Reading a nanobody interface with ribosome-binding factor A

The target is ribosome-binding factor A from Thermoprotei: MEKGILLNKLTRAEEALRKVVVPGYNIDVISSGIVSKLRISNDGRKLAVYLNFSSKEPACLFRRFISDTVWSTIAENIRDTLVNISLFDEVLVLDDSSESLLIQLE

The starting binder is a nanobody of 113 residues: QVQLVESGGGLVQPGRSLRLSCAASGYDIAFYIMAWYRQAPGKQRELVASIFVSGTTNYADSVKGRFTISRDNGKNTVYLQMNSLKPEDTAVYYCNVYGSDYWGQGTQVTVSS

Structure prediction before any mutation:
Amino acid sequence: MEKGILLNKLTRAEEALRKVVVPGYNIDVISSGIVSKLRISNDGRKLAVYLNFSSKEPACLFRRFISDTVWSTIAENIRDTLVNISLFDEVLVLDDSSESLLIQLE
Amino acid sequence: QVQLVESGGGLVQPGRSLRLSCAASGYDIAFYIMAWYRQAPGKQRELVASIFVSGTTNYADSVKGRFTISRDNGKNTVYLQMNSLKPEDTAVYYCNVYGSDYWGQGTQVTVSS
């Protein structure tokens, strides 16, 4: 798939994610640093979203203050948002450090 | 092999400007959130600025309005324009993929009269 098409899909995914807020805070998952990276498949059909759930990097101000139940809600809200833009056949939400799934997807 | 090489640091007087460059090889930065960090002696490394795939930028409060992160995807290079430099900006500056554990040598910026 052409690089420009893949980058456009990633840009639209990032724009959608700026609408997803951290529950209990007035900040989105992009600006907060909770989303550490996005990975798109070569065919553009699959998207993986990595979160700073168990990371010890100093990149995310809010990770220490977010309970496990709030992290599950964040992951579900991310998945639902990205499914709703209808660009991907599959969306995964993963912990960046362990690469373990934070939400089960089908 | 993935490599990031920072350059453009130096010794400058307060109020002056520097432009840092970060040349990447081994991967295409267009697909990544890229960031600049800095570390002063005896302090923890801190995020200075980041730039997202969409072109959205974030800045530490201490540098807002003075520093500008940018990228040239055609040259696979990230930039940090540093204006109105202060002695507090003295540090080694590092470029990286946001969230990465790998660190290069960085480039030294010293702001002193």

Both chains are numbered sequentially, without an antibody scheme. At the outset, the binder's CDR1 loop lies against a target helix carrying Lys3, Leu6, Leu7 and Leu10. CDR2 meets the target's Thr11, Glu14 and Ile30, while CDR3 sits near its Ser36 and Glu57. Every structure and outcome here is computed, with no measured affinity behind it.

1. Do Y98K and D101S together improve predicted binding, or are they a liability? They improve it. In CDR3, Tyr98 gives up a hydrogen bond and its packing around the target's Gly33, and the new lysine only grazes that area. Ser101 makes no lasting contact, but it removes a negative charge beside the target's Glu57. Better charge matching may explain the gain, though neither substitution can claim it alone. The pair enters the working design.

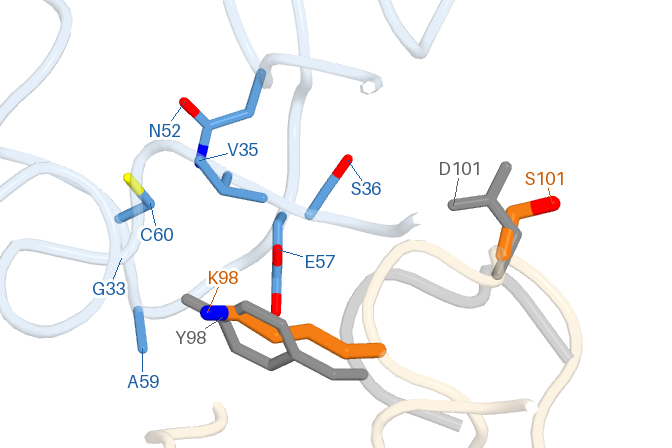
Y98K and D101S near the target's Gly33, Ser36 and Glu57, with old side chains gray, new ones orange and target residues blue. Only one of the repeated predictions is pictured each time, with dashes for its possible hydrogen bonds; some don't hold up in repeat predictions, and the text doesn't count them.

2. Compare the Y32N, T56S variant with the working design: which is predicted to bind more tightly? Neither; they look equivalent. Binder position 32, in CDR1, trades packing on the target's Arg39 for a hydrogen bond to it. In CDR2, Ser56 hydrogen-bonds to the target's Glu14 and Arg18 but lacks threonine's packing on Arg18. The exchanges may cancel, and the working design stays as it is.

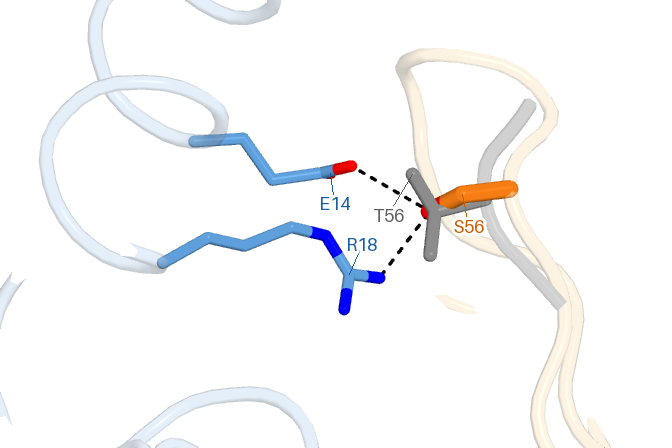
T56S beside the target's Glu14 and Arg18.

3. Is this binder improved by S54G? It appears not; predicted binding worsens. Ser54 in CDR2 packs against the target's Thr11 and Glu14 and hydrogen-bonds to Glu14 through both side chain and backbone. Glycine keeps only the backbone bond. The binder's Thr56 picks up bonds to Glu14, but these apparently cannot offset the lost packing or glycine's extra flexibility.

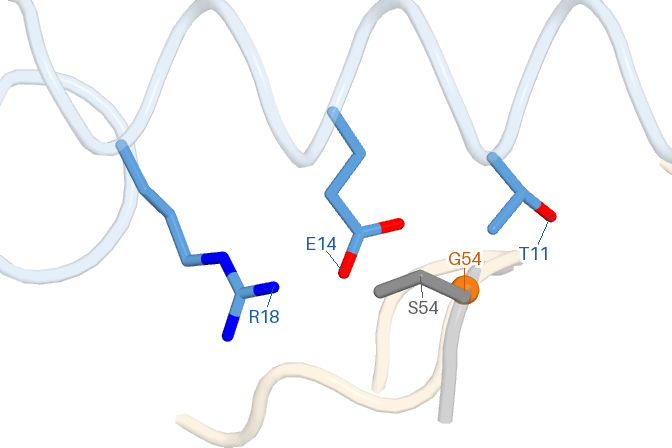
S54G with the target's Thr11, Glu14 and Arg18.

4. For predicted binding, is the D28N, S54K variant an upgrade or a downgrade? A large downgrade, with no reliable docked structure. Asparagine lacks the charge that lets the binder's Asp28 form a salt bridge with the target's Lys3. Lysine might seem a good partner for the target's Glu14, but it may be too long for the spot Ser54 fills against the helix. Either change could be responsible.

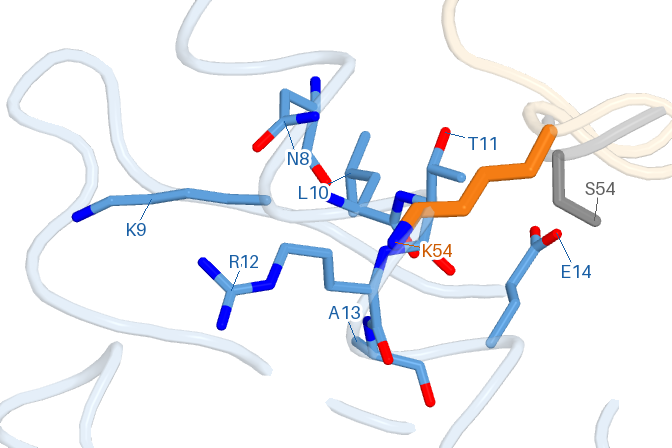
S54K laid onto the earlier design's pose, near the target's Thr11 and Glu14.

5. Do A30D and F52K help predicted binding, or hurt it? They hurt it badly, and the binder can no longer be placed with confidence. In the working design, Ala30 of CDR1 rests on the target's Leu7, and Phe52 of CDR2 on its Glu14 and Ile30. Both substitutions put a charge against a hydrophobic side chain, which probably means shedding water for little return.

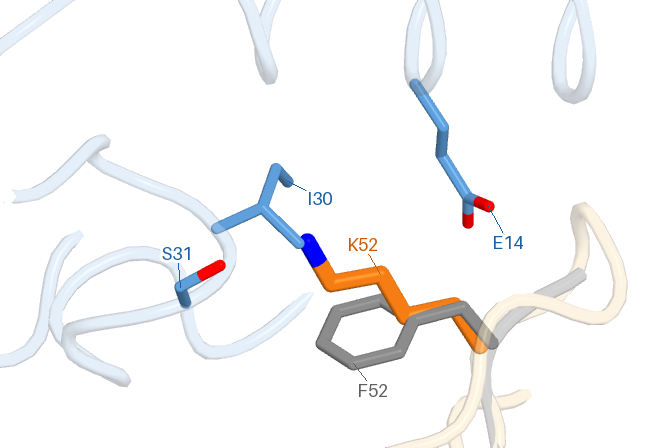
F52K overlaid on the earlier pose, with the target's Glu14, Ile30 and Ser31.

6. Which is expected to hold the target more tightly, the D28W variant or the working design? The working design, by far. Tryptophan replaces the binder's salt bridge to the target's Lys3 with a bulky, uncharged ring, and no dependable pose emerges. Together with step 4, this suggests that the negative charge matters here, although size could also contribute.

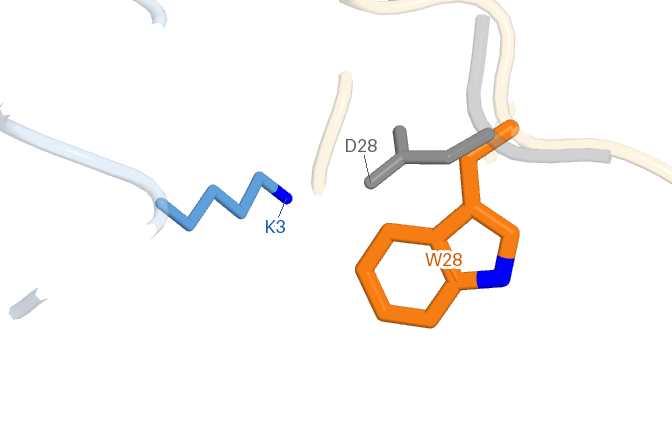
D28W placed on the earlier pose, beside the target's Lys3.

7. Is the binder improved by S54A? It appears so; predicted binding strengthens. Alanine loses serine's side-chain hydrogen bond but keeps the packing on the target's Thr11 and Glu14 and the backbone bond to Glu14. The pose shifts: the binder's Gly55 gains a backbone bond to Glu14 and its Phe52 reaches the target's Val35, while contacts with the target's Arg18 and Arg39 are lost. Set beside glycine and lysine, this suggests a need for a small side chain, with the hydroxyl dispensable. S54A joins the working design.

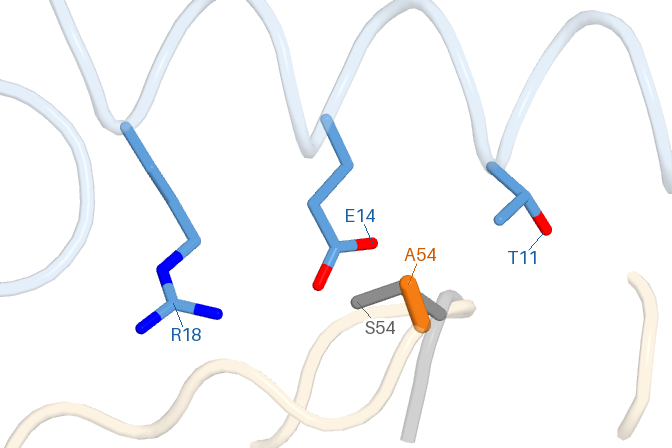
S54A against the target's Thr11 and Glu14, with Arg18 also drawn.

8. Is the T56N, N58D variant a predicted upgrade or downgrade? A steep downgrade. The binder's Thr56 hydrogen-bonds to the target's Glu14 and packs on Glu14, Arg18 and Ile30; asparagine retains only the Arg18 contact. Its CDR2 neighbor Asn58 bonds to the backbone of the target's Ile30, whereas aspartate, with no side-chain hydrogen to donate, merely brushes the target's Ser31. The pose moves, and the loss probably reflects a general loosening of this loop.

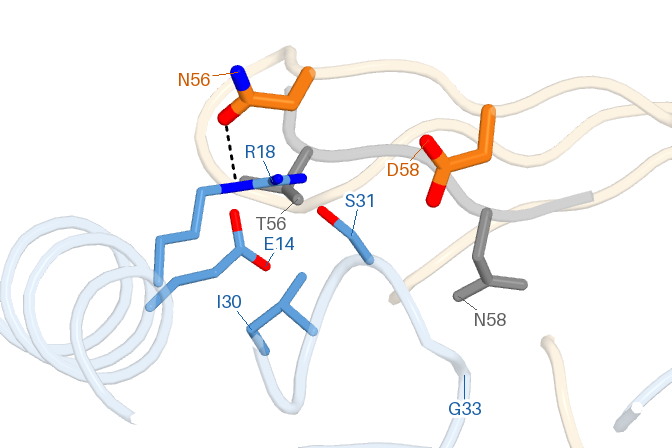
T56N and N58D among the target's Glu14, Arg18, Ile30 and Ser31.

9. Are F31W and F52I an asset or a liability for predicted binding? A serious liability, leaving no trustworthy pose. The binder's Phe31 lies across the target's Lys3, Leu6 and Leu7, and its Phe52 covers Glu14, Ile30 and Val35. Both replacements are hydrophobic, but one is larger and the other is branched and has no ring. Shape therefore seems to matter at one or both positions.

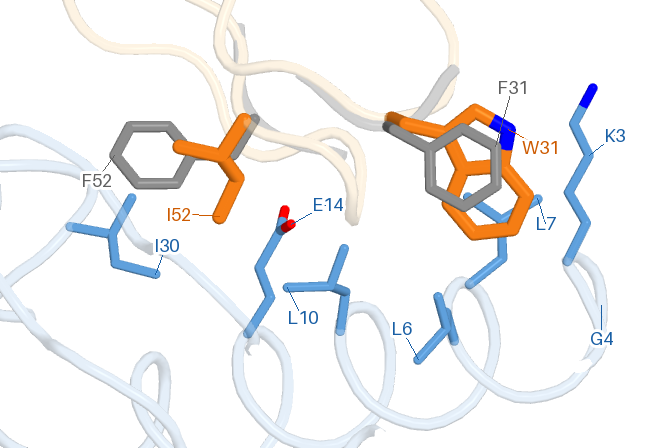
F31W and F52I superimposed on the earlier pose, near the target's Leu6, Leu7, Glu14 and Ile30.

10. Set the V53E variant beside the working design: which has the stronger predicted binding? The working design, by a wide margin. Val53 in CDR2 packs on the target's Leu10 while its backbone bonds to Glu14. The variant's placement is uncertain, but glutamate would bring a negative charge close to both a leucine and another acid, a likely reason for the drop.

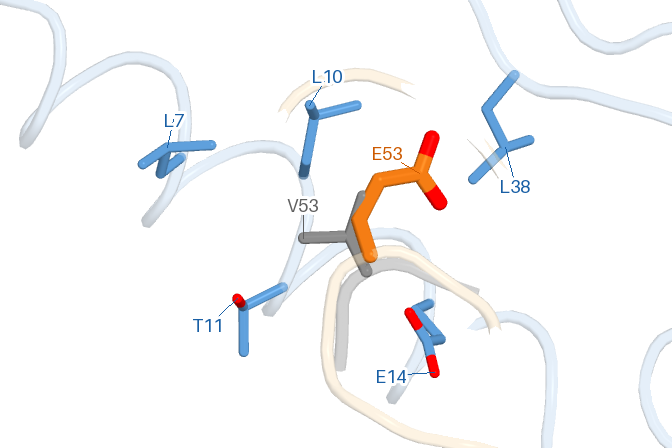
V53E near the target's Leu7, Leu10 and Glu14.

11. Does the binder benefit from I33T? It appears so; predicted binding improves. Like isoleucine, threonine at this CDR1 position packs on the target's Lys37. The new contacts arise elsewhere, with the binder's Tyr32, Leu47 and Phe52 meeting the target's Arg39, Pro58 and Ser36, respectively. A smaller side chain that is still branched may let the surfaces settle together. I33T is carried forward.

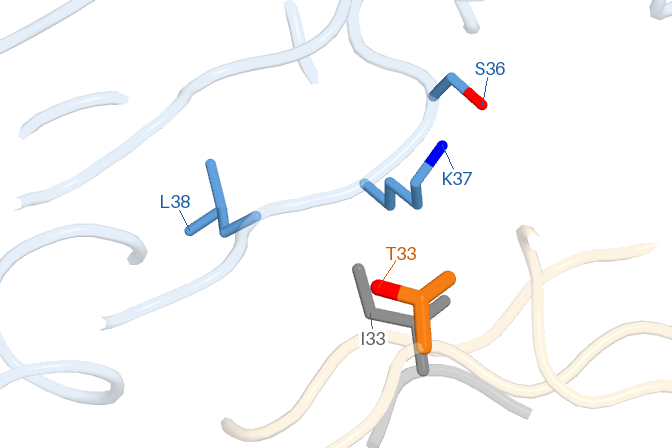
I33T beside the target's Ser36, Lys37 and Leu38.

12. Would F31I with K98D count as an upgrade or a downgrade in predicted binding? A downgrade. Of the target residues under the binder's Phe31, isoleucine reaches only Leu7. Lys98, in the current pose, hydrogen-bonds to the target's Ser36 and forms a salt bridge with its Glu57. Aspartate pairs with the target's Arg39 instead, and the framework residues Tyr37 and Leu47 let go of Glu57. The new salt bridge apparently cannot cover the combined losses.

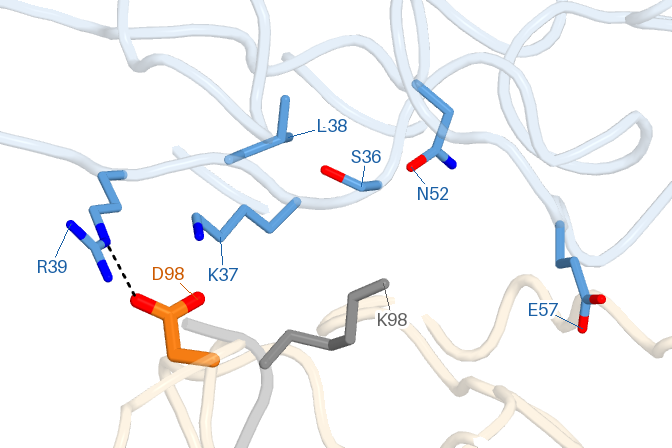
K98D with the target's Ser36, Lys37, Arg39 and Glu57.

13. Does K98F strengthen predicted binding, or weaken it? It weakens it greatly. Phenylalanine preserves the packing on the target's Ser36 and Lys37 and the backbone bond to Arg39, but loses the Ser36 hydrogen bond and the Glu57 salt bridge. The binder's framework again parts from Glu57. This lone substitution suggests that lysine's charged tip supplies something packing cannot.

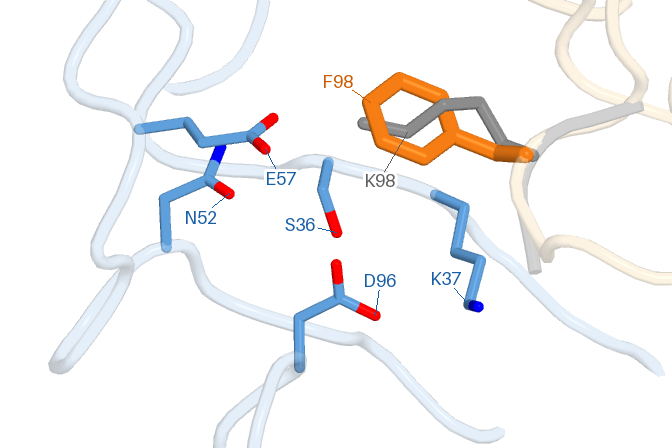
K98F near the target's Ser36, Lys37 and Glu57.

14. Between the T33S variant and the working design, which is modelled as the tighter binder? The working design. Serine still touches the target's Lys37, so the local contacts do not explain the difference. Farther off, the binder's Leu47 and Asp61 lose their packing on the target's Pro58 and Cys60. Threonine's methyl group may help seat the whole binder.

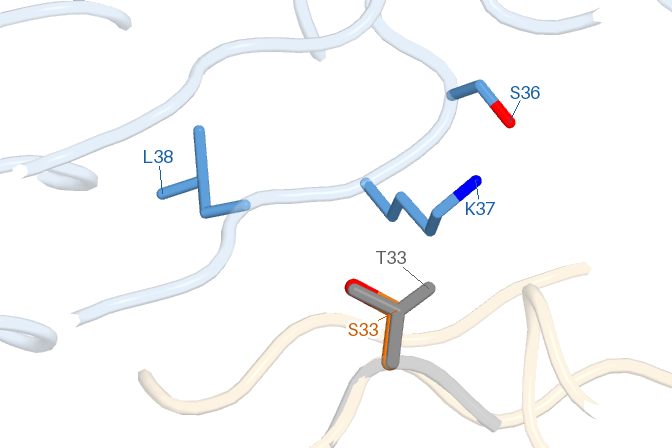
T33S alongside the target's Ser36, Lys37 and Leu38.

15. Is the binder any better with V53T? It appears not; predicted binding is about the same. Threonine keeps the backbone bond to the target's Glu14 but loses valine's packing on Leu10, while the binder's Tyr37 and Phe52 gain packing elsewhere. A neutral residue of valine's shape seems acceptable where glutamate is not. The working design keeps Val53.

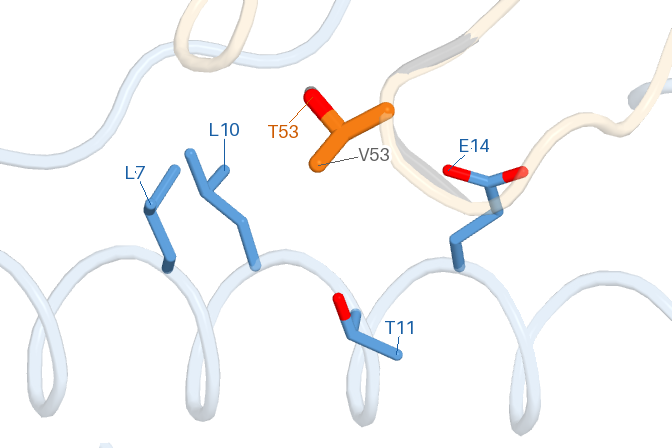
V53T with the target's Leu10, Thr11 and Glu14.

16. In predicted binding, is the F31S, K98A variant a move up or down? A long way down, with no credible pose. Serine removes the binder's ring from the target's Leu6 and Leu7, and alanine can neither reach nor pair with the target's Glu57. Two separate anchors are probably lost together, so their shares cannot be told apart.

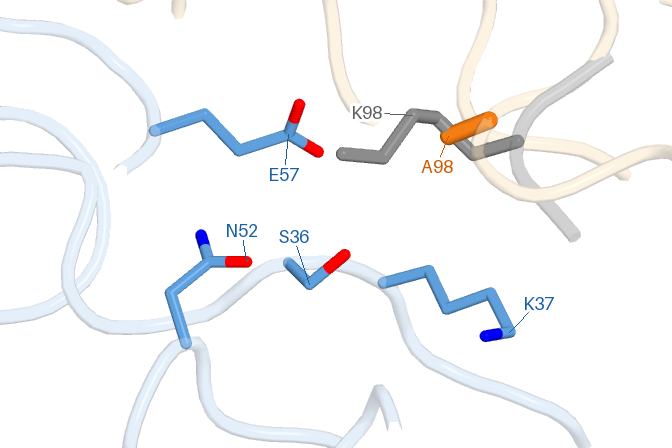
K98A mapped onto the earlier pose, near the target's Ser36, Lys37 and Glu57.

17. Do F31W and T33K improve predicted binding, or set it back? They set it far back. The binder's Trp31 keeps phenylalanine's contacts and adds the target's Leu10, but its Val53 loses that same leucine. Lys33 exchanges packing on the target's Lys37 for a bond to the backbone of Ser36, and framework contacts with the target's Glu57 and Pro58 drop away. Either larger side chain could be disturbing the fit.

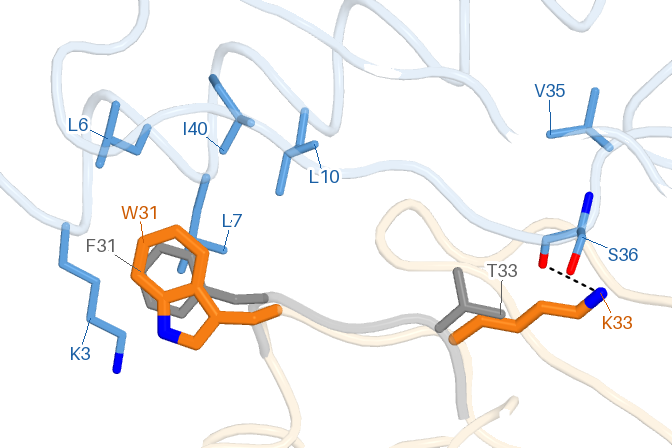
F31W and T33K with the target's Leu6, Leu7, Leu10 and Ser36.

18. Which is predicted to bind more tightly, the T33H variant or the working design? The working design, and by a lot. Histidine keeps the contact with the target's Lys37, adds packing on Leu38 and bonds to its backbone. Yet the binder's Leu47, Asn58 and Asp61 lose contacts with the target's Pro58, Ile30 and Ala59, respectively. The ring may act as a wedge, gaining locally at the expense of the wider interface.

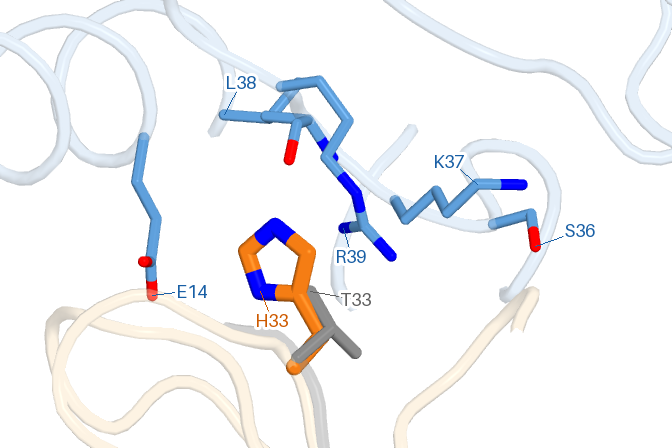
T33H against the target's Lys37 and Leu38.

The best design overall is the one reached in step 11, carrying I33T, S54A, Y98K and D101S. It is predicted to bind far better than the starting nanobody, with a confidently modelled interface. Its sequence is: QVQLVESGGGLVQPGRSLRLSCAASGYDIAFYTMAWYRQAPGKQRELVASIFVAGTTNYADSVKGRFTISRDNGKNTVYLQMNSLKPEDTAVYYCNVKGSSYWGQGTQVTVSS

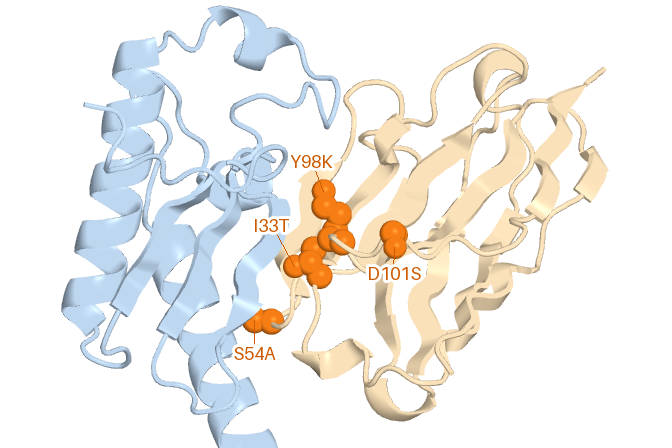
The final complex, with the target pale blue, the binder pale orange and side chains that differ from the start as orange spheres.

What does this target want from a binder? In CDR1, the predictions favor an acid at position 28 facing the target's Lys3, with Ala30 and Phe31 covering the nearby leucines. Position 33 does best with threonine against the target's Lys37; both smaller and larger side chains fare worse.

In CDR2, the predictions favor backbone hydrogen bonds to the target's Glu14, supported by valine or threonine at binder position 53 and alanine at 54. Phe52, Thr56 and Asn58 seem worth keeping, though each is tested only alongside another change. In CDR3, they favor lysine at 98 to pair with the target's Glu57, and probably no acid at 101. The binder's framework residues Tyr37, Leu47 and Asp61 complete the interface along the target's loop from Glu57 to Leu61.

The predictions argue against charges on the hydrophobic patches, glycine at binder position 54, and bulky substitutions that win a local contact while loosening the rest.